Researcher: The target is a YbaB/EbfC family DNA-binding protein from Nocardia: MTEDLDRLAHRVAELNAAVGEVRGTSYSPDGSVHIEVDIYGAITRLRLNEFAMEHGPERFAELIIDCHDRAHAAAVIDARSAYESVRAQQDSRGIR

The starting antibody Fv, numbered sequentially along each chain, is: VH: QVELVQSGAEVKKPGESLKISCKGSGYTFSRGVIGWVRQAPGKGLEWMGEIVTDGGITEYSPSFQGQVTISADKSISTAYLQWSSLKASDTAMYYCARKSDDKYALAYWGQGTLVTVSS VL: DIALTQPASVSGSPGQSITISCTGTSSDVGGLDPFSWYQQHPGKAPKLMIYEDSKRPSGVSNRFSGSKSGNTASLTISGLQAEDEADYYCSSWDIRHFRTVFGGGTKLTVL

The two are predicted to dock like this:
Amino acid sequence: MTEDLDRLAHRVAELNAAVGEVRGTSYSPDGSVHIEVDIYGAITRLRLNEFAMEHGPERFAELIIDCHDRAHAAAVIDARSAYESVRAQQDSRGIR
Amino acid sequence: QVELVQSGAEVKKPGESLKISCKGSGYTFSRGVIGWVRQAPGKGLEWMGEIVTDGGITEYSPSFQGQVTISADKSISTAYLQWSSLKASDTAMYYCARKSDDKYALAYWGQGTLVTVSS
Amino acid sequence: DIALTQPASVSGSPGQSITISCTGTSSDVGGLDPFSWYQQHPGKAPKLMIYEDSKRPSGVSNRFSGSKSGNTASLTISGLQAEDEADYYCSSWDIRHFRTVFGGGTKLTVL
Repeated sequence: MTEDLDRLAHRVAELNAAVGEVRGTSYSPDGSVHIEVDIYGAITRLRLNEFAMEHGPERFAELIIDCHDRAHAAAVIDARSAYESVRAQQDSRGIR
Repeated sequence: QVELVQSGAEVKKPGESLKISCKGSGYTFSRGVIGWVRQAPGKGLEWMGEIVTDGGITEYSPSFQGQVTISADKSISTAYLQWSSLKASDTAMYYCARKSDDKYALAYWGQGTLVTVSS
Repeated sequence: DIALTQPASVSGSPGQSITISCTGTSSDVGGLDPFSWYQQHPGKAPKLMIYEDSKRPSGVSNRFSGSKSGNTASLTISGLQAEDEADYYCSSWDIRHFRTVFGGGTKLTVL
């Protein structure tokens, strides 16, 4: 019982570490918005250049949303790849 | 009108350095992304990389990472593509291109700079 | 990595419609941004013809239309004219690697 729980905990920890390190990034077509997110879509870095505020509030919000969506999509794709790689490695070692 | 005007044709020998330019006008140069595209004689288009002209963030194709340097000088509205040591295989047409404000597509293109590298 | 595959050549007669295909490799579902299409006449710079799968920039004839189904984009040219003889490239943005990808190009011949 205890050894089986320890092995399960180790497999979960390896998977969480692999996906938790993943970041996704994107920038707007004009380069005024640059966003980095984690796999949950939380913003980990945001850069706005000096002319970003000239878009007006509606256009600015659209650029941020688009950049956030694209950055998050990239993070999710990379996280899936990282997860599959670690799962394959764990299965080849006979860990379940 | 948005215009991208590139520097003139170059004839070089292997091992020489080269820096070609792309001057933008008709828009605020610090607003934008300028990309560089290679086309070898009789071949297709190859994206080399791009620069966000404000702040200097660059991205390179893996095929060109470490082979060229992309830079910009906002004070004269100019982007650059630079080799430290040319090879014969660098013989090609080189285009600069700009994304429009709300598109990821390359909406505006320079006229191209022909670079010939031969012994 | 993402690659875009186009036929090497297509041909048509004046007045006909032709379609050029562009198929992306999708190692990851939804890894490709919307497609764009470029026309290039010999000795000239490429010109953007279609962006965001189906939109035309100002000044591009409505004879040019784009569509997308799955990972395959299509450029259709109706009412084919001699001036349409050129090379055509599809392109997409690789979200994962922050780079533009071009197809190999299609030579359109107008017979």

What is the site like?

Modeller: It spans the target's strand and loop at T25 to G31, a patch from R47 to E54, and a helical stretch from R59 to S81. The structures and binding effects are all computed, not measured, and may be mistaken.

Researcher: Would heavy-chain D54Y/K103Y count as affinity maturation?

Modeller: Yes, predicted affinity improves, and both swaps carry forward. The start has no reliable pose to compare with. Now heavy-chain Y54, in CDR-H2, lies against target N49, E50 and F51, while heavy-chain Y103, in CDR-H3, grazes target P29. A ring plausibly suits the surface around target E50 and F51 better than a carboxylate, but neither swap can take sole credit.

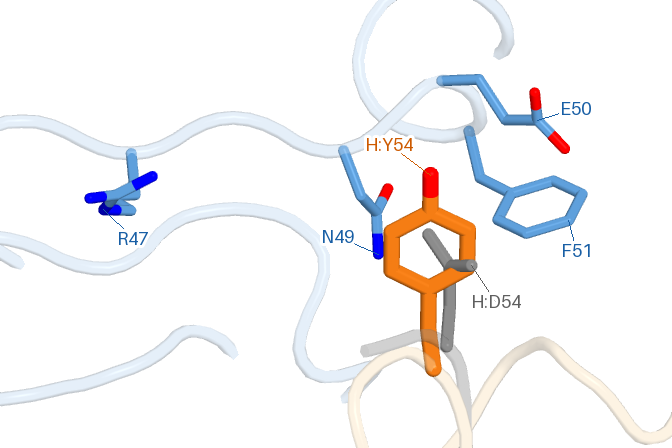
Heavy-chain D54Y, with the old side chain gray, the new one orange, and target R47, N49, E50 and F51 blue. Here and below, any dashes link polar atoms that lie close in one sampled model; the text follows the consensus of the predictions, so the two can differ.

Researcher: Can I order heavy-chain G55D without worrying about losing binding?

Modeller: Yes, binding is expected to improve, so the swap stays. This CDR-H2 glycine has no consistent contact, whereas aspartate just reaches target R47, and heavy-chain Y54 gains a hydrogen bond to target E50. Charge attraction or a better-seated loop may be responsible.

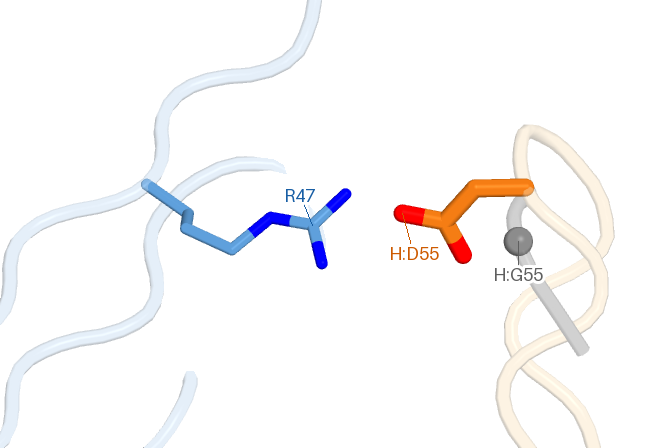
Heavy-chain G55D beside target R47.

Researcher: Is heavy-chain Y54M/Y104L an upgrade over the best design so far?

Modeller: No, it's a predicted sideways move and isn't kept. Methionine covers the same target residues without the hydrogen bond to E50. Leucine, in CDR-H3, still meets target P29 and R70 but loses S28 and the bond to Y27's backbone, while light-chain D33 lets go of target R70. New contacts may compensate: heavy-chain T28 and S30 touch target F51, and heavy-chain D55 bonds to target N49.

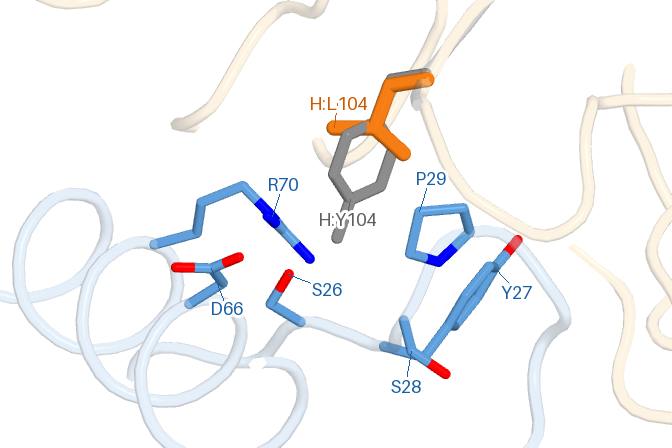
Heavy-chain Y104L among target Y27, S28, P29 and R70.

Researcher: Does heavy-chain S100G weaken or strengthen binding?

Modeller: Neither; modelled binding is steady, and serine stays. It skims target P29 and D30 from CDR-H3, whereas glycine skims only P29, and heavy-chain D101 loses its contact with target D30. The serine side chain seems to contribute little.

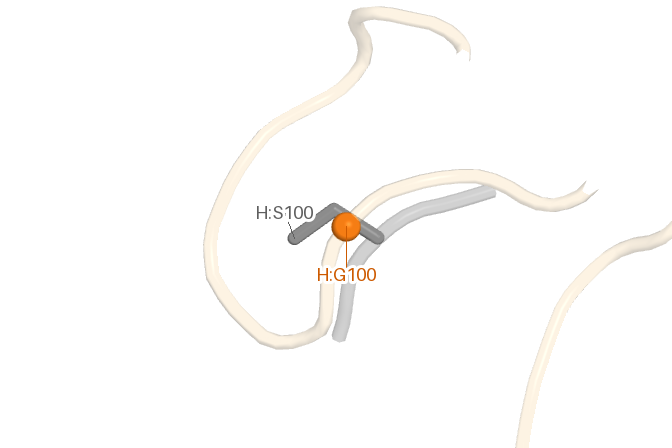
Heavy-chain S100G, with no target residue near enough to draw.

Researcher: Would heavy-chain G32K/Y103M mature affinity?

Modeller: No, it erodes predicted affinity and is dropped. Heavy-chain G32, in CDR-H1, makes a backbone-to-backbone hydrogen bond with target D30, which lysine merely brushes. Methionine grazes target P29 as tyrosine does. Heavy-chain D101, D102 and Y104 lose their respective contacts with target D30, R59 and S28, although Y104 gains hydrogen bonds to target D66 and R70. Lysine may obstruct a close backbone approach, but either swap could be at fault.

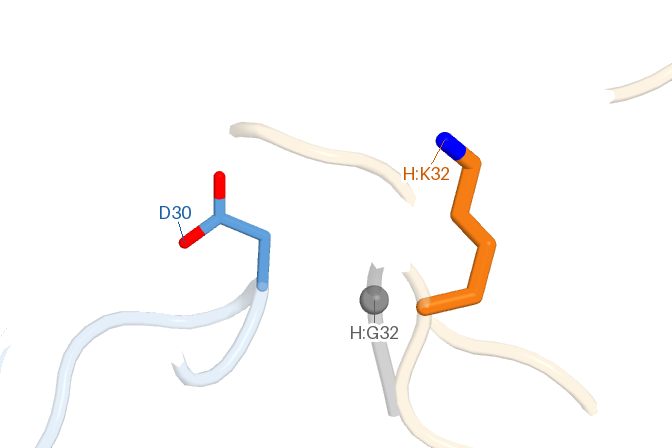
Heavy-chain G32K beside target D30.

Researcher: Can I order heavy-chain Y54F without sacrificing binding?

Modeller: Yes, binding is predicted to hold, though tyrosine stays. Phenylalanine rests on target N49, E50 and F51 without the hydrogen bond to E50, and contacts appear elsewhere with target F51, R59 and R70. Together with the methionine variant, this suggests that packing matters more here than the hydroxyl.

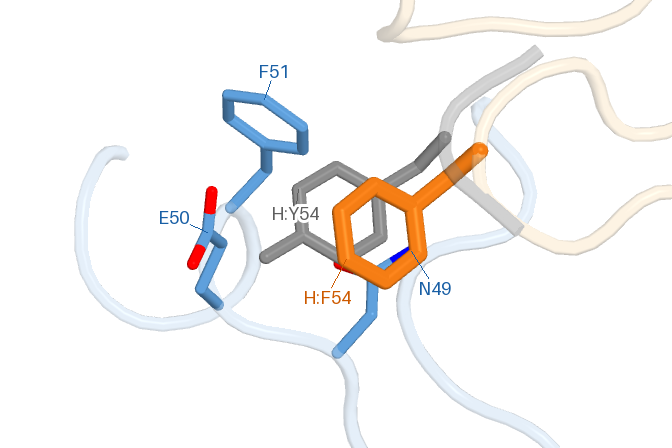
Heavy-chain Y54F with target N49, E50 and F51.

Researcher: Is heavy-chain D102I/Y103H an upgrade?

Modeller: No, computed binding is about the same, so neither swap is adopted. Isoleucine trades a salt bridge with target R59 for packing against it, and histidine, like tyrosine, only skims target P29. Heavy-chain G32 and D101 lose their contacts with target D30, as does light-chain I95 with target A74. The contacts don't explain why this costs so little.

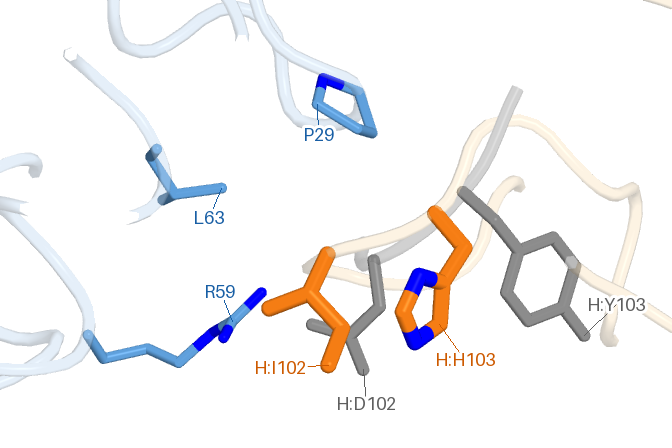
Heavy-chain D102I/Y103H with target P29, R59 and L63.

Researcher: Does heavy-chain Y103V strengthen or weaken binding?

Modeller: It weakens predicted binding, so tyrosine remains. Both residues hardly reach target P29, but with valine, heavy-chain Y54 loses its bond to target E50 and heavy-chain D101 comes away from target D30. The effect may be indirect, with the beta-branched valine altering the shape of CDR-H3.

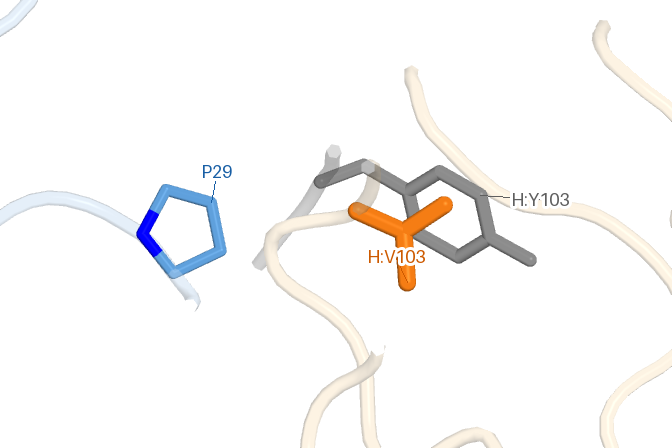
Heavy-chain Y103V near target P29.

Researcher: Would heavy-chain D101M be an affinity-maturing swap?

Modeller: No, modelled affinity falls, and the swap is discarded. Aspartate sits against target D30 despite their like charges, and methionine keeps the contact without the charge. However, heavy-chain Y54 loses its bond to target E50, light-chain I95 leaves target A74, and light-chain R96 loses its salt bridge to target D78. New contacts with target Y27 and R59 apparently don't make up for this, so relieving a local repulsion may carry costs elsewhere.

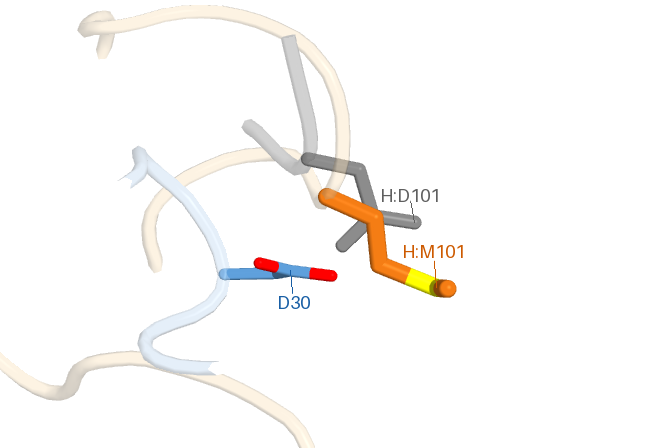
Heavy-chain D101M beside target D30.

Researcher: Can I order heavy-chain R31M and expect to keep binding?

Modeller: Yes, predicted binding holds level, though the swap isn't carried forward. Methionine preserves this CDR-H1 contact with target F51 but gives up the salt bridge to target E54. Heavy-chain S30 also settles against target F51, perhaps offsetting the loss.

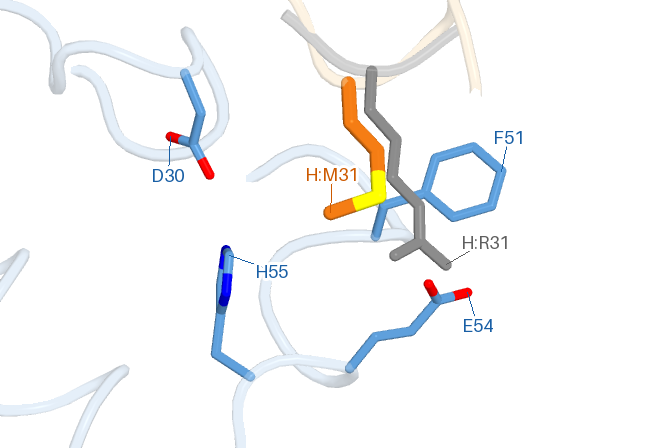
Heavy-chain R31M with target D30, F51, E54 and H55.

Researcher: Is heavy-chain R31K an upgrade over the best design so far?

Modeller: No, the prediction is a sideways move, and arginine stays. Lysine reproduces both the packing with target F51 and the salt bridge to target E54, as befits another long, positive side chain.

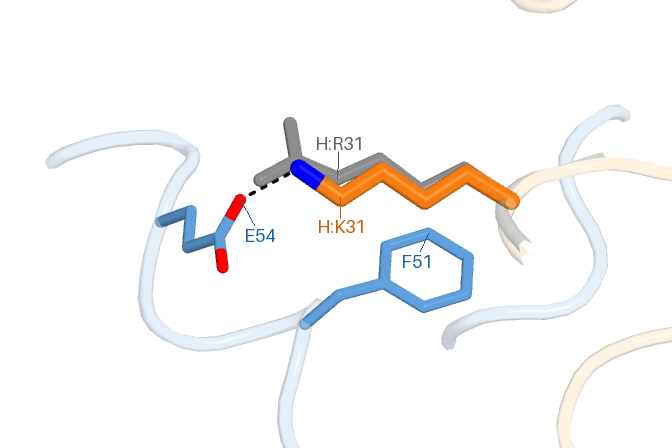
Heavy-chain R31K with target F51 and E54.

Researcher: Does light-chain F98N weaken or strengthen binding?

Modeller: It greatly strengthens predicted binding, and this variant becomes the best design so far. Phenylalanine, in CDR-L3, lies against target T25 and S26. Asparagine instead hydrogen-bonds to both the backbone and side chain of target T25, and rests against target Y27. This strand seems to reward an amide that can pair with its polar groups, which a phenyl ring cannot do.

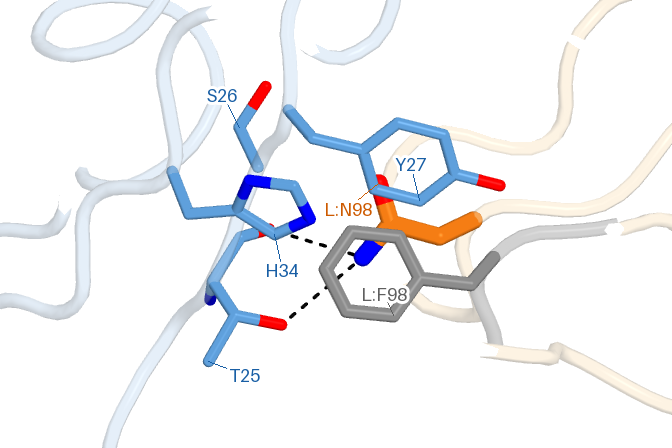
Light-chain F98N with target T25, S26, Y27 and H34.

Researcher: Would heavy-chain E50V/Y103F mature affinity?

Modeller: No, predicted affinity drops sharply, and both swaps are rejected. Heavy-chain E50, in CDR-H2, hydrogen-bonds to target Y27, which valine scarcely reaches. Phenylalanine keeps tyrosine's glancing contact with target P29. Heavy-chain V33 and K99 also lose their packing with target D30 and P29, respectively. The missing hydrogen bond is a plausible cause, but no variant separates the two swaps.

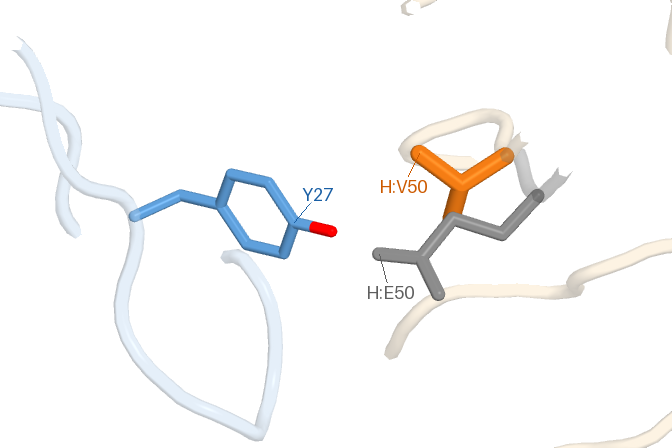
Heavy-chain E50V beside target Y27.

Researcher: Can I order light-chain G31I without losing binding?

Modeller: Yes, binding is expected to stay steady, though glycine is retained. Isoleucine turns a faint CDR-L1 contact with target I77 into fuller packing. That may be cancelled by losses elsewhere: heavy-chain V33 leaves target D30, light-chain I95 leaves target A74, and light-chain D33 loses its backbone hydrogen bond to target R70.

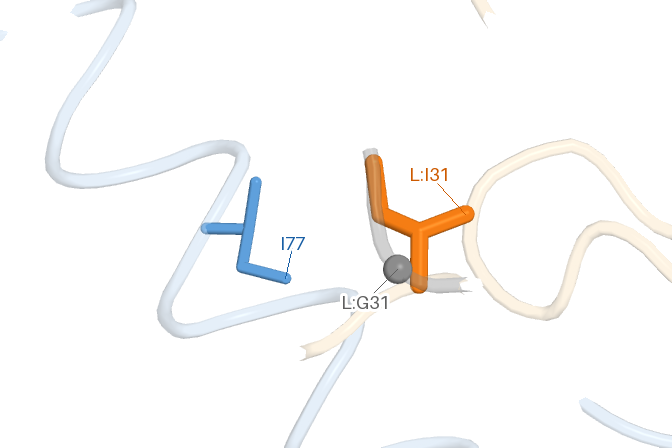
Light-chain G31I beside target I77.

Researcher: Is light-chain I95S an upgrade?

Modeller: No, modelled binding is about level, and isoleucine stays. From CDR-L3 it touches target R70 and A74, whereas serine reaches only R70. The salt bridge from heavy-chain D102 to target R59 and the backbone bond from light-chain D33 to target R70 also go, while heavy-chain R31 gains contact with target D30. A bulky hydrophobic residue appears optional here.

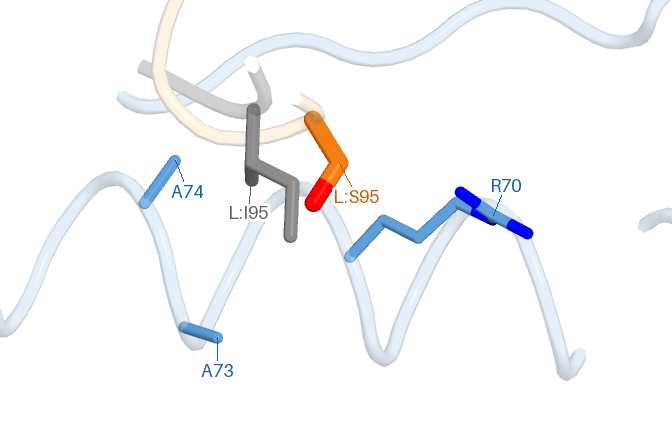
Light-chain I95S with target R70, A73 and A74.

Researcher: Which design comes out best overall?

Modeller: The one combining heavy-chain D54Y/G55D/K103Y with light-chain F98N. It is predicted to bind far better than the start, with moderate confidence in the interface. Its sequence is: VH: QVELVQSGAEVKKPGESLKISCKGSGYTFSRGVIGWVRQAPGKGLEWMGEIVTYDGITEYSPSFQGQVTISADKSISTAYLQWSSLKASDTAMYYCARKSDDYYALAYWGQGTLVTVSS VL: DIALTQPASVSGSPGQSITISCTGTSSDVGGLDPFSWYQQHPGKAPKLMIYEDSKRPSGVSNRFSGSKSGNTASLTISGLQAEDEADYYCSSWDIRHNRTVFGGGTKLTVL

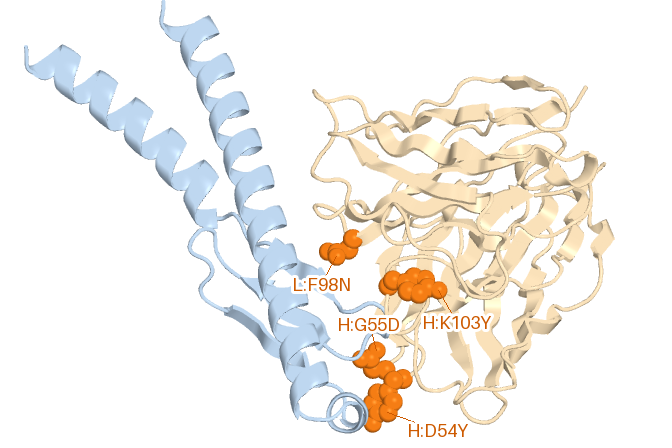
The whole final complex, with the target pale blue, the binder pale orange, and side chains that differ from the start as orange spheres.

Researcher: What does this target want from a binder?

Modeller: The predictions favor polar partners along the target's T25 to D30 stretch. The clearest case is asparagine at light-chain 98, joined by hydrogen bonds from heavy-chain E50, Y104 and the G32 backbone. Near target F51 they favor a large, uncharged side chain at heavy-chain 54, with aspartate at heavy-chain 55 facing target R47.

On the helices, heavy-chain R31 and D102 and light-chain D33 and R96 form salt bridges with target E54, R59, R70 and D78, respectively. The first three bridges each disappear in some variant without a predicted penalty, so they look negotiable.

The predictions argue against methionine at heavy-chain 101 and valine at heavy-chain 103, and against heavy-chain G32K/Y103M and E50V/Y103F as pairs. They favor keeping heavy-chain D101 and Y103, whose direct contacts look unpromising but which may help hold the wider interface in place.